# Fitting an antibody to a GYD domain-containing protein

A surface crowded with both acidic and basic side chains poses a chemical problem: a charge that pairs well with one residue may repel the next. The target here, a GYD domain-containing protein from Actinomycetota, presents this problem to an antibody Fv.

Target sequence: MFTYVGLVRLTEEGQGKLHEAPTYLEKIGKIIEEEGGILEDVYAVMGPWDFFAIVKYPDNETAFRVLARIGMLEVVKTETFPAEKVDVFFKALV

Starting binder: VH: DVQLQESGPSLVKPSQTLSLTCSVTGDSVERYAWSWIRKFPGNRLEYMGFVIDDEDARYNPSLKSRISITRDTSKNQYYLDLNSVTTEDTATYYCANYLQTYWGQGTLVTVSA VL: DIVLTQSPATLSVTPGNSVSLSCRASQSVSDRLHWYQQKSHESPRLLIKYATELVSGIPSRFSGSGSGTDFTLSINSVETEDFGMYFCQQRNVKTSTFGGGTKLEIK

Folding the sequences together gives this model.
């Protein structure tokens, strides 16, 4: 599996549905799991983004399918980055 | 269609390491996460853990440091190693995918002197 | 650790009658609760995922309900092929646990 980092922000629609937020967060986690991914951790963060997530997917195609399904909920905006542990990055430089 | 099959010894002596192999066909072992589950005499199931990557596995805390789950992507297999077994480790061992939608047929391992 | 308590331990039923099996979690698992059937000499089979979602190919006489800590598997009009063990499971990224099981047997 490959590691991805997601930055997540609530849309105005998502903020207006805040009383439904636990349900949407659970729906997002379920979407990830159904597509064969693993949501490793989610953090609430300070700054221009609301949440930071670490996710594993089997490939980019899976990641794009998950992002499309999450986008159809119309409650969050995301930016997703492939990522790797820093020690793996340094080994590749040698 | 994904298929899983367990292989390994059916008898292990106390204090030895129980080592099992799961052979995966129909998909690549490196694309998904893969788990081990066991069923004790008396029909109790225990989730043992799963492997995500070569160095990324998650284990049932009750098995602490005596469990290791690893994979070999070149053989399309993943493995269970359970150290320092006792008669209480006698069980049927199953391999399964992370969501447990595919199961192997199980292999009985007896721990006996 | 999340403990799942299944009750009753054994349930005797005449075919054609309906039954309900209970699973209680020691803390909330939301809807992340799954139900399995295991017949003698077979591997477990997933029946219900996420508390209420019937798995493709599973007969519609099976249904699941509940959320949080209290969950129920219902079998409407039990058939002779339904006898065996039933397990609930919770799963999250950190851990997974199974309930102790309910044996469904012929009365």
């Amino acid at each position: 599996m490959f590691t991805y980092v997601g930055l997540v922000r609530l849309t105005e629609e998502g903020q207006g549905k805040l009383h439904e937020a636990p349900t949407y967060l659970e729906k997002i986690g379920k979407i990830i799991e159904e597509e064969g991914g693993i949501l490793e951790d989610v953090y609430a963060v300070m700054g221009p983004w609301d949440f930071f997530a670490i996710v594993k997917y089997p490939d980019n195609e899976t990641a794009f399918r998950v992002l499309a399904r999450i986008g159809m909920l119309e409650v969050v905006k995301t930016e997703t980055f492939p990522a790797e542990k820093v020690d793996v990055f340094f080994k590749a430089l040698v | 269609d994904v298929q899983l099959q367990e292989s390994g010894p059916s008898l292990v002596k106390p204090s030895q390491t129980l080592s099992l192999t799961c052979s995966v066909t129909g998909d690549s072992v490196e694309r998904y996460a893969w788990s081990w589950i066991r069923k004790f005499p008396g029909n109790r199931l225990e989730y043992m853990g799963f492997v995500i990557d070569d160095e990324d596995a998650r284990y049932n805390p009750s098995l602490k440091s005596r469990i290791s789950i690893t994979r070999d992507t070149s053989k399309n297999q993943y493995y269970l190693d359970l150290n320092s077994v006792t008669t209480e480790d006698t069980a049927t061992y199953y391999c399964a995918n992370y969501l447990q939608t595919y199961w192997g047929q199980g292999t009985l391992v007896t721990v006996s002197a | 650790d999340i403990v799942l308590t299944q009750s009753p331990a054994t349930l005797s039923v005449t075919p054609g009658n309906s039954v309900s099996l209970s699973c209680r979690a020691s803390q909330s698992v939301s809807d992340r609760l799954h139900w399995y059937q295991q017949k003698s000499h077979e591997s477990p089979r997933l029946l219900i995922k996420y508390a209420t979602e019937l798995v493709s190919g599973i007969p519609s006489r099976f249904s699941g309900s509940g959320s949080g800590t209290d969950f129920t598997l219902s079998i409407n009009s039990v058939e002779t092929e339904d006898f065996g063990m039933y397990f609930c499971q919770q799963r999250n990224v950190k851990t997974s646990t199974f309930g102790g099981g309910t044996k469904l047997e012929i009365k």

All structures and binding outcomes are predictions from modelled interfaces, not measurements. Binder residues carry H: or L: for the heavy or light chain, target residues have no prefix, and numbering is sequential along each chain. Each candidate is built on the running best, initially the starting design, which has no reliably modelled binding position.

## 1. Heavy positions 32 and 53

Does H:p.Tyr32Val/H:p.Asp53Trp gain or lose affinity? It is predicted to lose affinity and is dropped. CDR-H1 gives up an aromatic ring, while CDR-H2 trades an acid for a large one. Neither design docks reliably, so contacts cannot explain the loss.

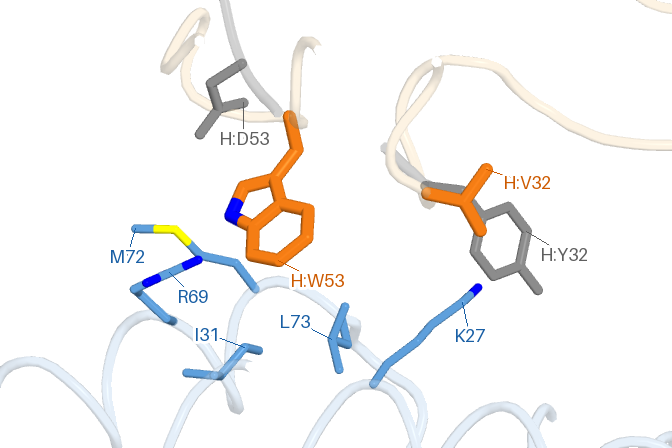
H:p.Tyr32Val/H:p.Asp53Trp near Lys27, Arg69 and Met72, with the old binder laid onto the new pose (old side chains gray, new ones orange, target residues blue). In every panel, a dashed line is a polar contact in that particular model; some don't hold up in repeat predictions, and the text doesn't count them.

## 2. Light position 50

Does L:p.Tyr50Asn improve, impair or maintain binding? It likely impairs predicted binding, so tyrosine stays. The small amide can still hydrogen-bond from CDR-L2 but offers less packing surface. The pose remains uncertain.

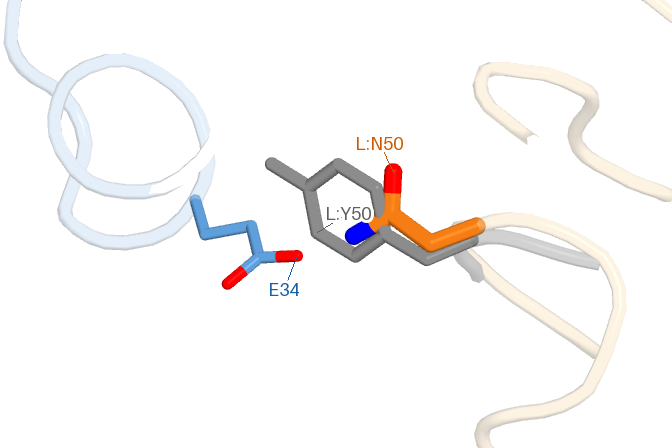
L:p.Tyr50Asn near Glu34, with the old binder laid onto the new pose.

## 3. Heavy position 31 and light position 93

Would H:p.Arg31Gly/L:p.Val93Ile lose grip on the target? Yes, its grip is expected to loosen, and neither mutation is kept. CDR-H1 loses a charged side chain and CDR-L3 gains a little bulk. Their effects cannot be separated, and no dependable pose emerges.

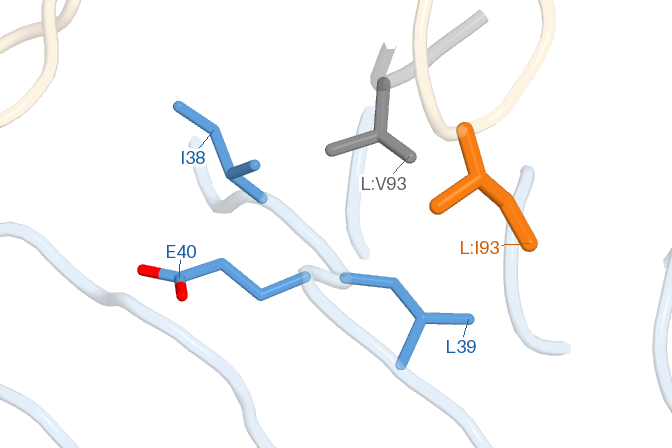
L:p.Val93Ile near Ile38, Leu39 and Glu40.

## 4. Light position 50

Is L:p.Tyr50Phe enhancing, neutral or detrimental? It is predicted to be detrimental and is set aside. Only the hydroxyl is removed from this CDR-L2 ring, which suggests that the group matters, although no trustworthy pose shows a partner.

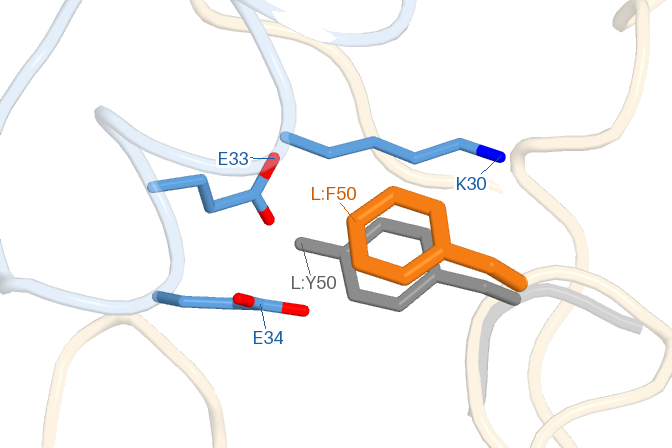
L:p.Tyr50Phe near Lys30, Glu33 and Glu34.

## 5. Heavy positions 50 and 53

Does affinity rise or fall with H:p.Phe50Gly/H:p.Asp53Ile? Predicted affinity falls, and the starting design stands. CDR-H2 loses both a ring and a negative charge. With docking still unresolved, neither mutation can be singled out.

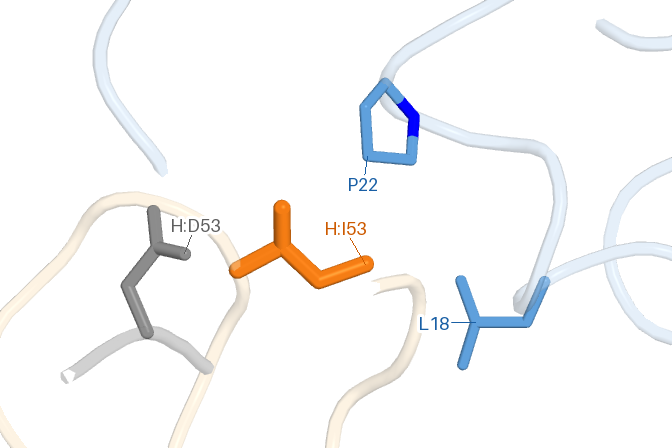
H:p.Asp53Ile near Leu18 and Pro22, with the old binder laid onto the new pose.

## 6. Heavy position 31

Is binding improved, impaired or maintained by H:p.Arg31Asn? The prediction is that it is impaired, so arginine stays. Both replacements so far shorten and neutralize this CDR-H1 side chain. Reach or charge may matter, but there are no reliable contacts to check.

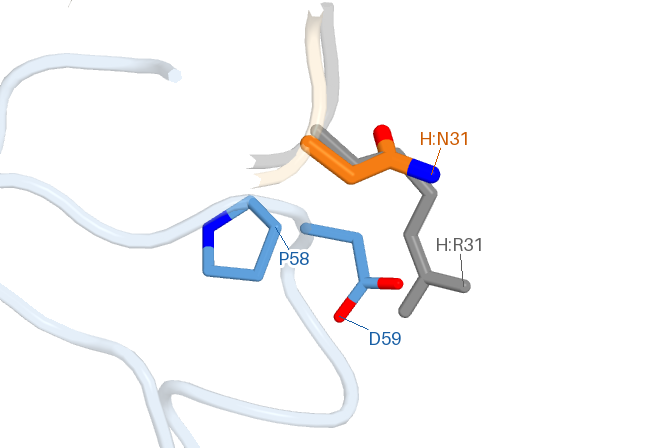
H:p.Arg31Asn near Pro58 and Asp59.

## 7. Light position 50

If L:p.Tyr50Glu were made, would it lose grip? Yes, the modelled grip loosens, and the mutation is discarded. A flexible acid replaces the CDR-L2 ring and cannot normally donate a hydrogen bond as tyrosine does. The binding position stays unsettled.

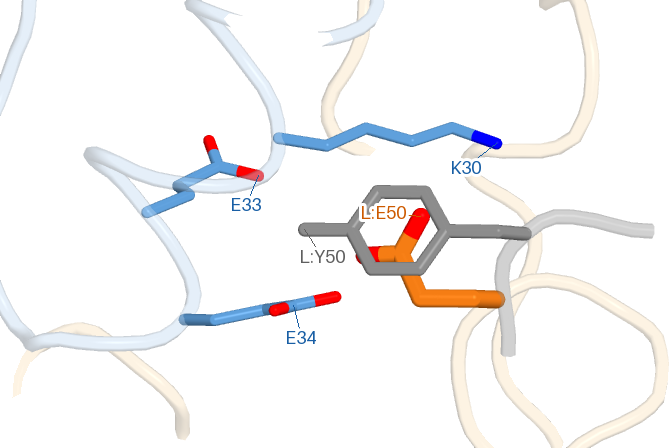
L:p.Tyr50Glu near Lys30, Glu33 and Glu34.

## 8. Light position 50

Does L:p.Tyr50Leu count as enhancing, neutral or detrimental? It is computed to be detrimental and is not kept. Leucine supplies nonpolar bulk without a ring or hydroxyl. Hydrophobicity alone seems insufficient here in CDR-L2, though the pose is again unreliable.

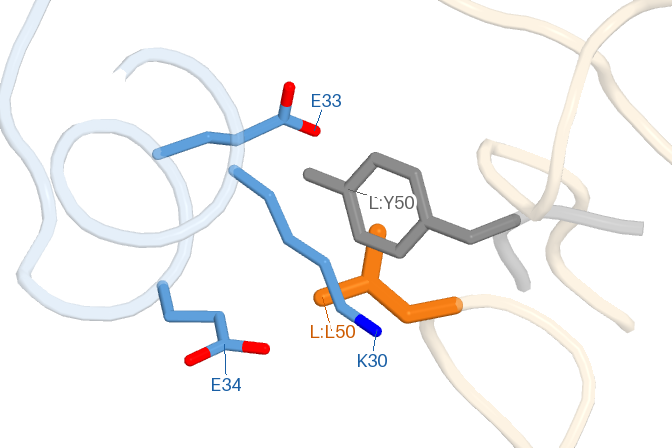
L:p.Tyr50Leu near Lys30, Glu33 and Glu34.

## 9. Light position 53

Does L:p.Glu53Tyr gain or lose affinity against the running best? It is expected to lose affinity, so glutamate remains. CDR-L2 exchanges a negative charge for a neutral ring, and no credible docking is available to explain the result.

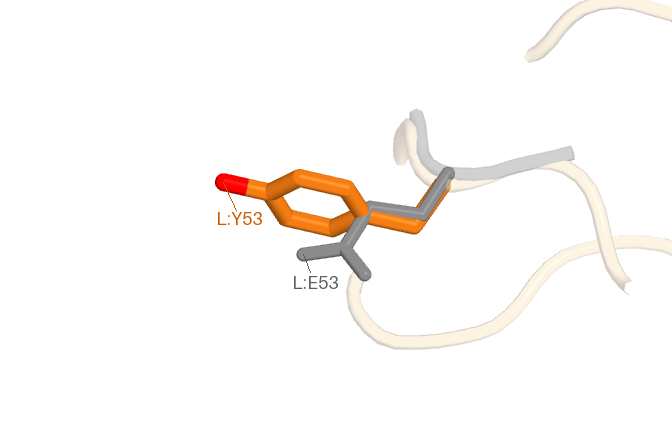
L:p.Glu53Tyr, with the old binder laid onto the new pose and no target residue close enough to draw.

## 10. Light position 50

Would L:p.Tyr50Trp improve, impair or maintain binding? It is predicted to impair binding and is dropped. Tryptophan brings CDR-L2 a larger ring system with a differently placed hydrogen-bond donor. Shape may matter, but the pose is too uncertain to tell.

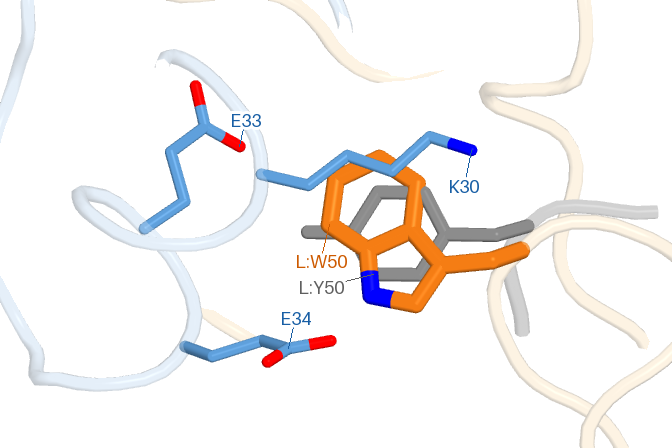
L:p.Tyr50Trp near Lys30, Glu33 and Glu34.

## 11. Light position 31

Would L:p.Asp31Gln loosen the binder's grip? No, the predicted grip tightens greatly, and this candidate becomes the running best. A credible pose now appears, yet L:Gln31 in CDR-L1 makes no consistent contact with the target. Contacts therefore do not explain the gain. One possibility is that removing a negative charge eases the approach to an acid-rich surface.

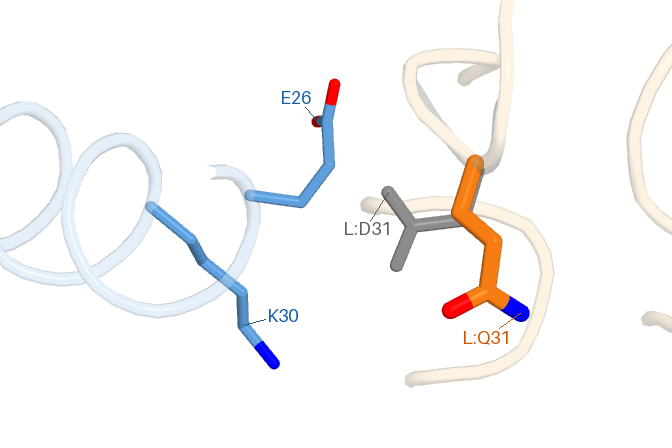
L:p.Asp31Gln near Glu26 and Lys30.

## 12. Light position 50

Is the effect of L:p.Tyr50Lys enhancing, neutral or detrimental? It is predicted to be strongly detrimental and is rejected. In the running best, L:Tyr50 lies against Lys30 and hydrogen-bonds to Glu33, both on a target helix. With lysine, the reliable pose disappears.

Repulsion from Lys30 may contribute. More broadly, all the replacements tried here lose either tyrosine's ring shape or its hydroxyl, suggesting that this CDR-L2 position needs both.

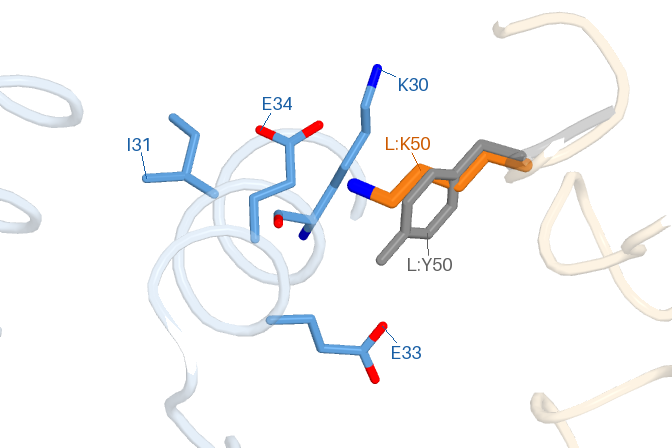
L:p.Tyr50Lys near Lys30, Glu33 and Glu34, with the variant laid onto the earlier design's pose.

## 13. Heavy position 32

Does H:p.Tyr32Gln gain or lose affinity? It gains predicted affinity and joins L:p.Asp31Gln in the running best. The CDR-H1 tyrosine rested against Gly36 and Pro58, whereas glutamine only grazes Met1. Meanwhile, H:Ile52 picks up packing against Glu40.

The slimmer polar side chain may let the heavy chain settle differently, though its own contacts do not account for the gain. Valine was tried here only with a second mutation, so it offers no clean comparison.

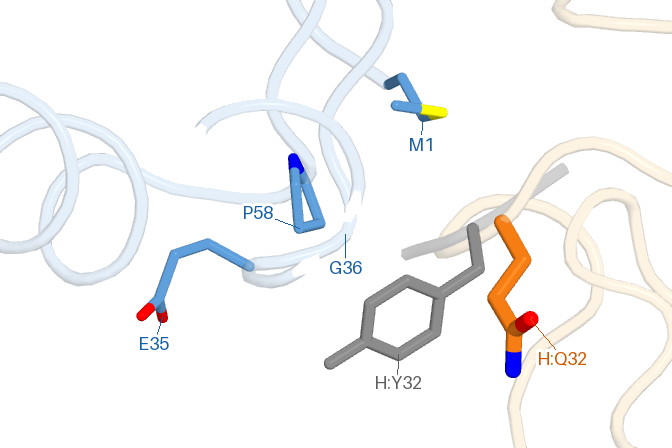
H:p.Tyr32Gln near Met1, Gly36 and Pro58.

## 14. Light position 53

Does L:p.Glu53Asp improve, impair or maintain binding? It likely maintains predicted binding, and the running best keeps glutamate. Either acid in CDR-L2 forms a salt bridge with Lys30 while sitting near the like charge of Glu34. Given the earlier loss with tyrosine, charge appears more important than length.

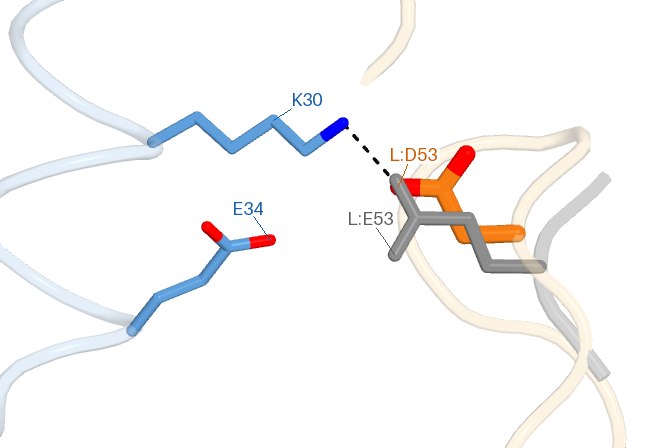
L:p.Glu53Asp near Lys30 and Glu34.

## 15. Heavy positions 31 and 98

If H:p.Arg31Asn/H:p.Tyr98Arg were made, would it lose grip? Yes, its grip is expected to loosen sharply, and the pair is dropped. In CDR-H1, H:Arg31 packed against Pro58 and formed a salt bridge with Asp59, but asparagine merely brushes Pro58. In CDR-H3, H:Tyr98 lightly touched Glu33 and Ile38, while arginine pairs with Glu33 and packs against Ile38.

L:Arg91 also gains a bridge to Glu33. However, the backbone hydrogen bond from H:Glu30 to Met1 disappears, as does the packing of H:Ile52 against Glu40. These losses may outweigh the new bridges. Asparagine also fared worse alone in candidate 6, so the result cannot be pinned on H:Arg98.

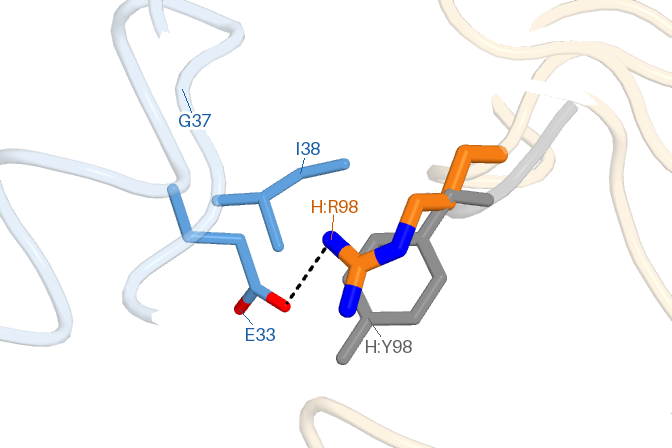
H:p.Tyr98Arg near Glu33, Gly37 and Ile38.

## 16. Heavy position 98 and light position 30

Is H:p.Tyr98Lys/L:p.Ser30Asn enhancing, neutral or detrimental? It is modelled as detrimental and is not carried forward. Lysine turns the light CDR-H3 contacts into a salt bridge with Glu33 and packing against Ile38. In CDR-L1, serine sat against Glu26, which asparagine scarcely reaches.

Elsewhere, L:Arg91 again pairs with Glu33 and L:Tyr50 gains packing against Glu34, while H:Arg31 loses its packing with Pro58 and H:Ile52 with Glu40. A positive charge at H:98 may pull the interface toward Glu33 at the expense of other contacts, but neither candidate isolates it.

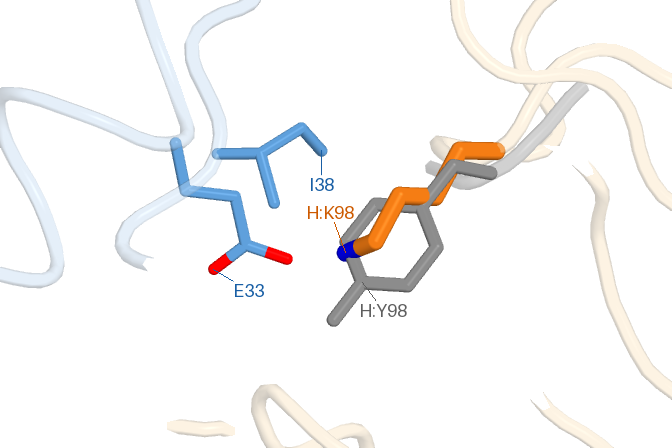
H:p.Tyr98Lys near Glu33 and Ile38.

## 17. Heavy positions 30 and 58

Does H:p.Glu30Phe/H:p.Arg58Tyr gain or lose affinity? It is predicted to gain affinity and becomes the running best. In CDR-H1, phenylalanine keeps the backbone hydrogen bond to Met1 and adds packing against Met1 and Phe2, nonpolar partners that suit a ring. In CDR-H2, tyrosine replaces arginine's salt bridge to Glu40 with a hydrogen bond and packing.

L:Val93 now also lies against Glu40, while H:Ile52 loses that contact. Added packing plausibly explains the gain, but neither mutation can be credited alone.

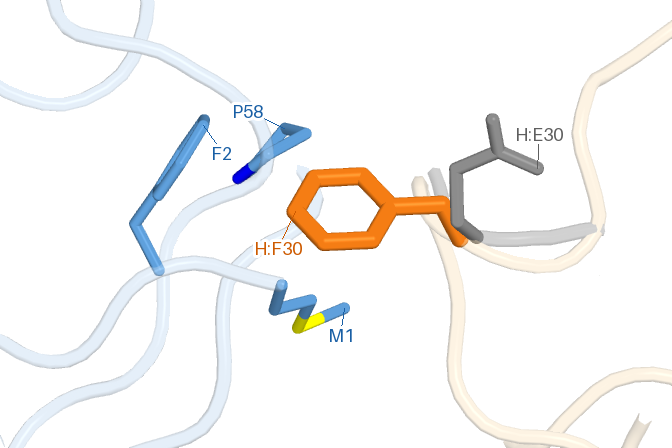
H:p.Glu30Phe near Met1, Phe2 and Pro58.

## The overall best design

Candidate 17 is the overall best, carrying H:p.Glu30Phe/H:p.Tyr32Gln/H:p.Arg58Tyr/L:p.Asp31Gln. It is predicted to bind far better than the starting design, with moderate confidence in the modelled interface.

Its sequence: VH: DVQLQESGPSLVKPSQTLSLTCSVTGDSVFRQAWSWIRKFPGNRLEYMGFVIDDEDAYYNPSLKSRISITRDTSKNQYYLDLNSVTTEDTATYYCANYLQTYWGQGTLVTVSA VL: DIVLTQSPATLSVTPGNSVSLSCRASQSVSQRLHWYQQKSHESPRLLIKYATELVSGIPSRFSGSGSGTDFTLSINSVETEDFGMYFCQQRNVKTSTFGGGTKLEIK

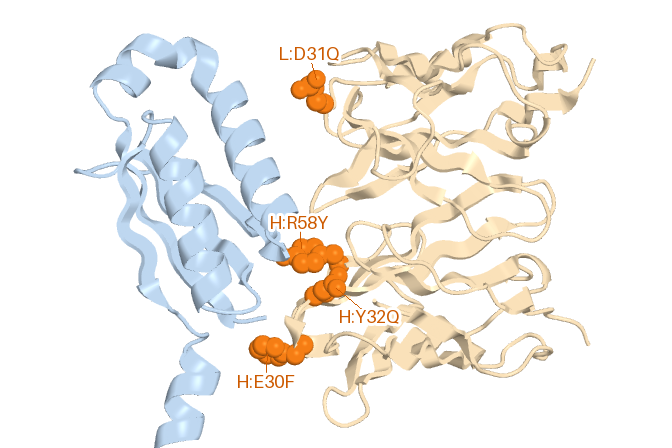
The whole final complex, with the target pale blue, the binder pale orange and side chains that differ from the start as orange spheres.

## What this target wants

On the target helix, the predictions favor tyrosine at L:50 to span Lys30 and Glu33, and an acid at L:53 to pair with Lys30. L:Arg32 bridges to Glu26 and Glu33, and H:Leu99 packs against Glu33, though neither was varied.

Along the strands and loops, the favored design combines packing with matched charges. H:Phe30 covers Met1 and Phe2, H:Ile52 meets Met1, Ile38 and Lys56, and H:Tyr98 rests on Ile38. H:Tyr58 and L:Val93 lie against Glu40. Positive side chains at H:31 and L:94 pair with Asp59 and Asp41 respectively, while acids at H:53 and H:56 pair with Lys56. Like charges remain close between H:Asp56 and Glu40, and between L:Glu53 and Glu34.

At the margins, the predictions favor neutral glutamine at L:31 and H:32, despite little direct contact. They argue against replacing L:Tyr50, shortening and neutralizing H:Arg31, or removing the charge at L:53. More tentatively, they disfavor nonpolar residues at H:53 and positive ones at H:98, both tested only alongside other mutations.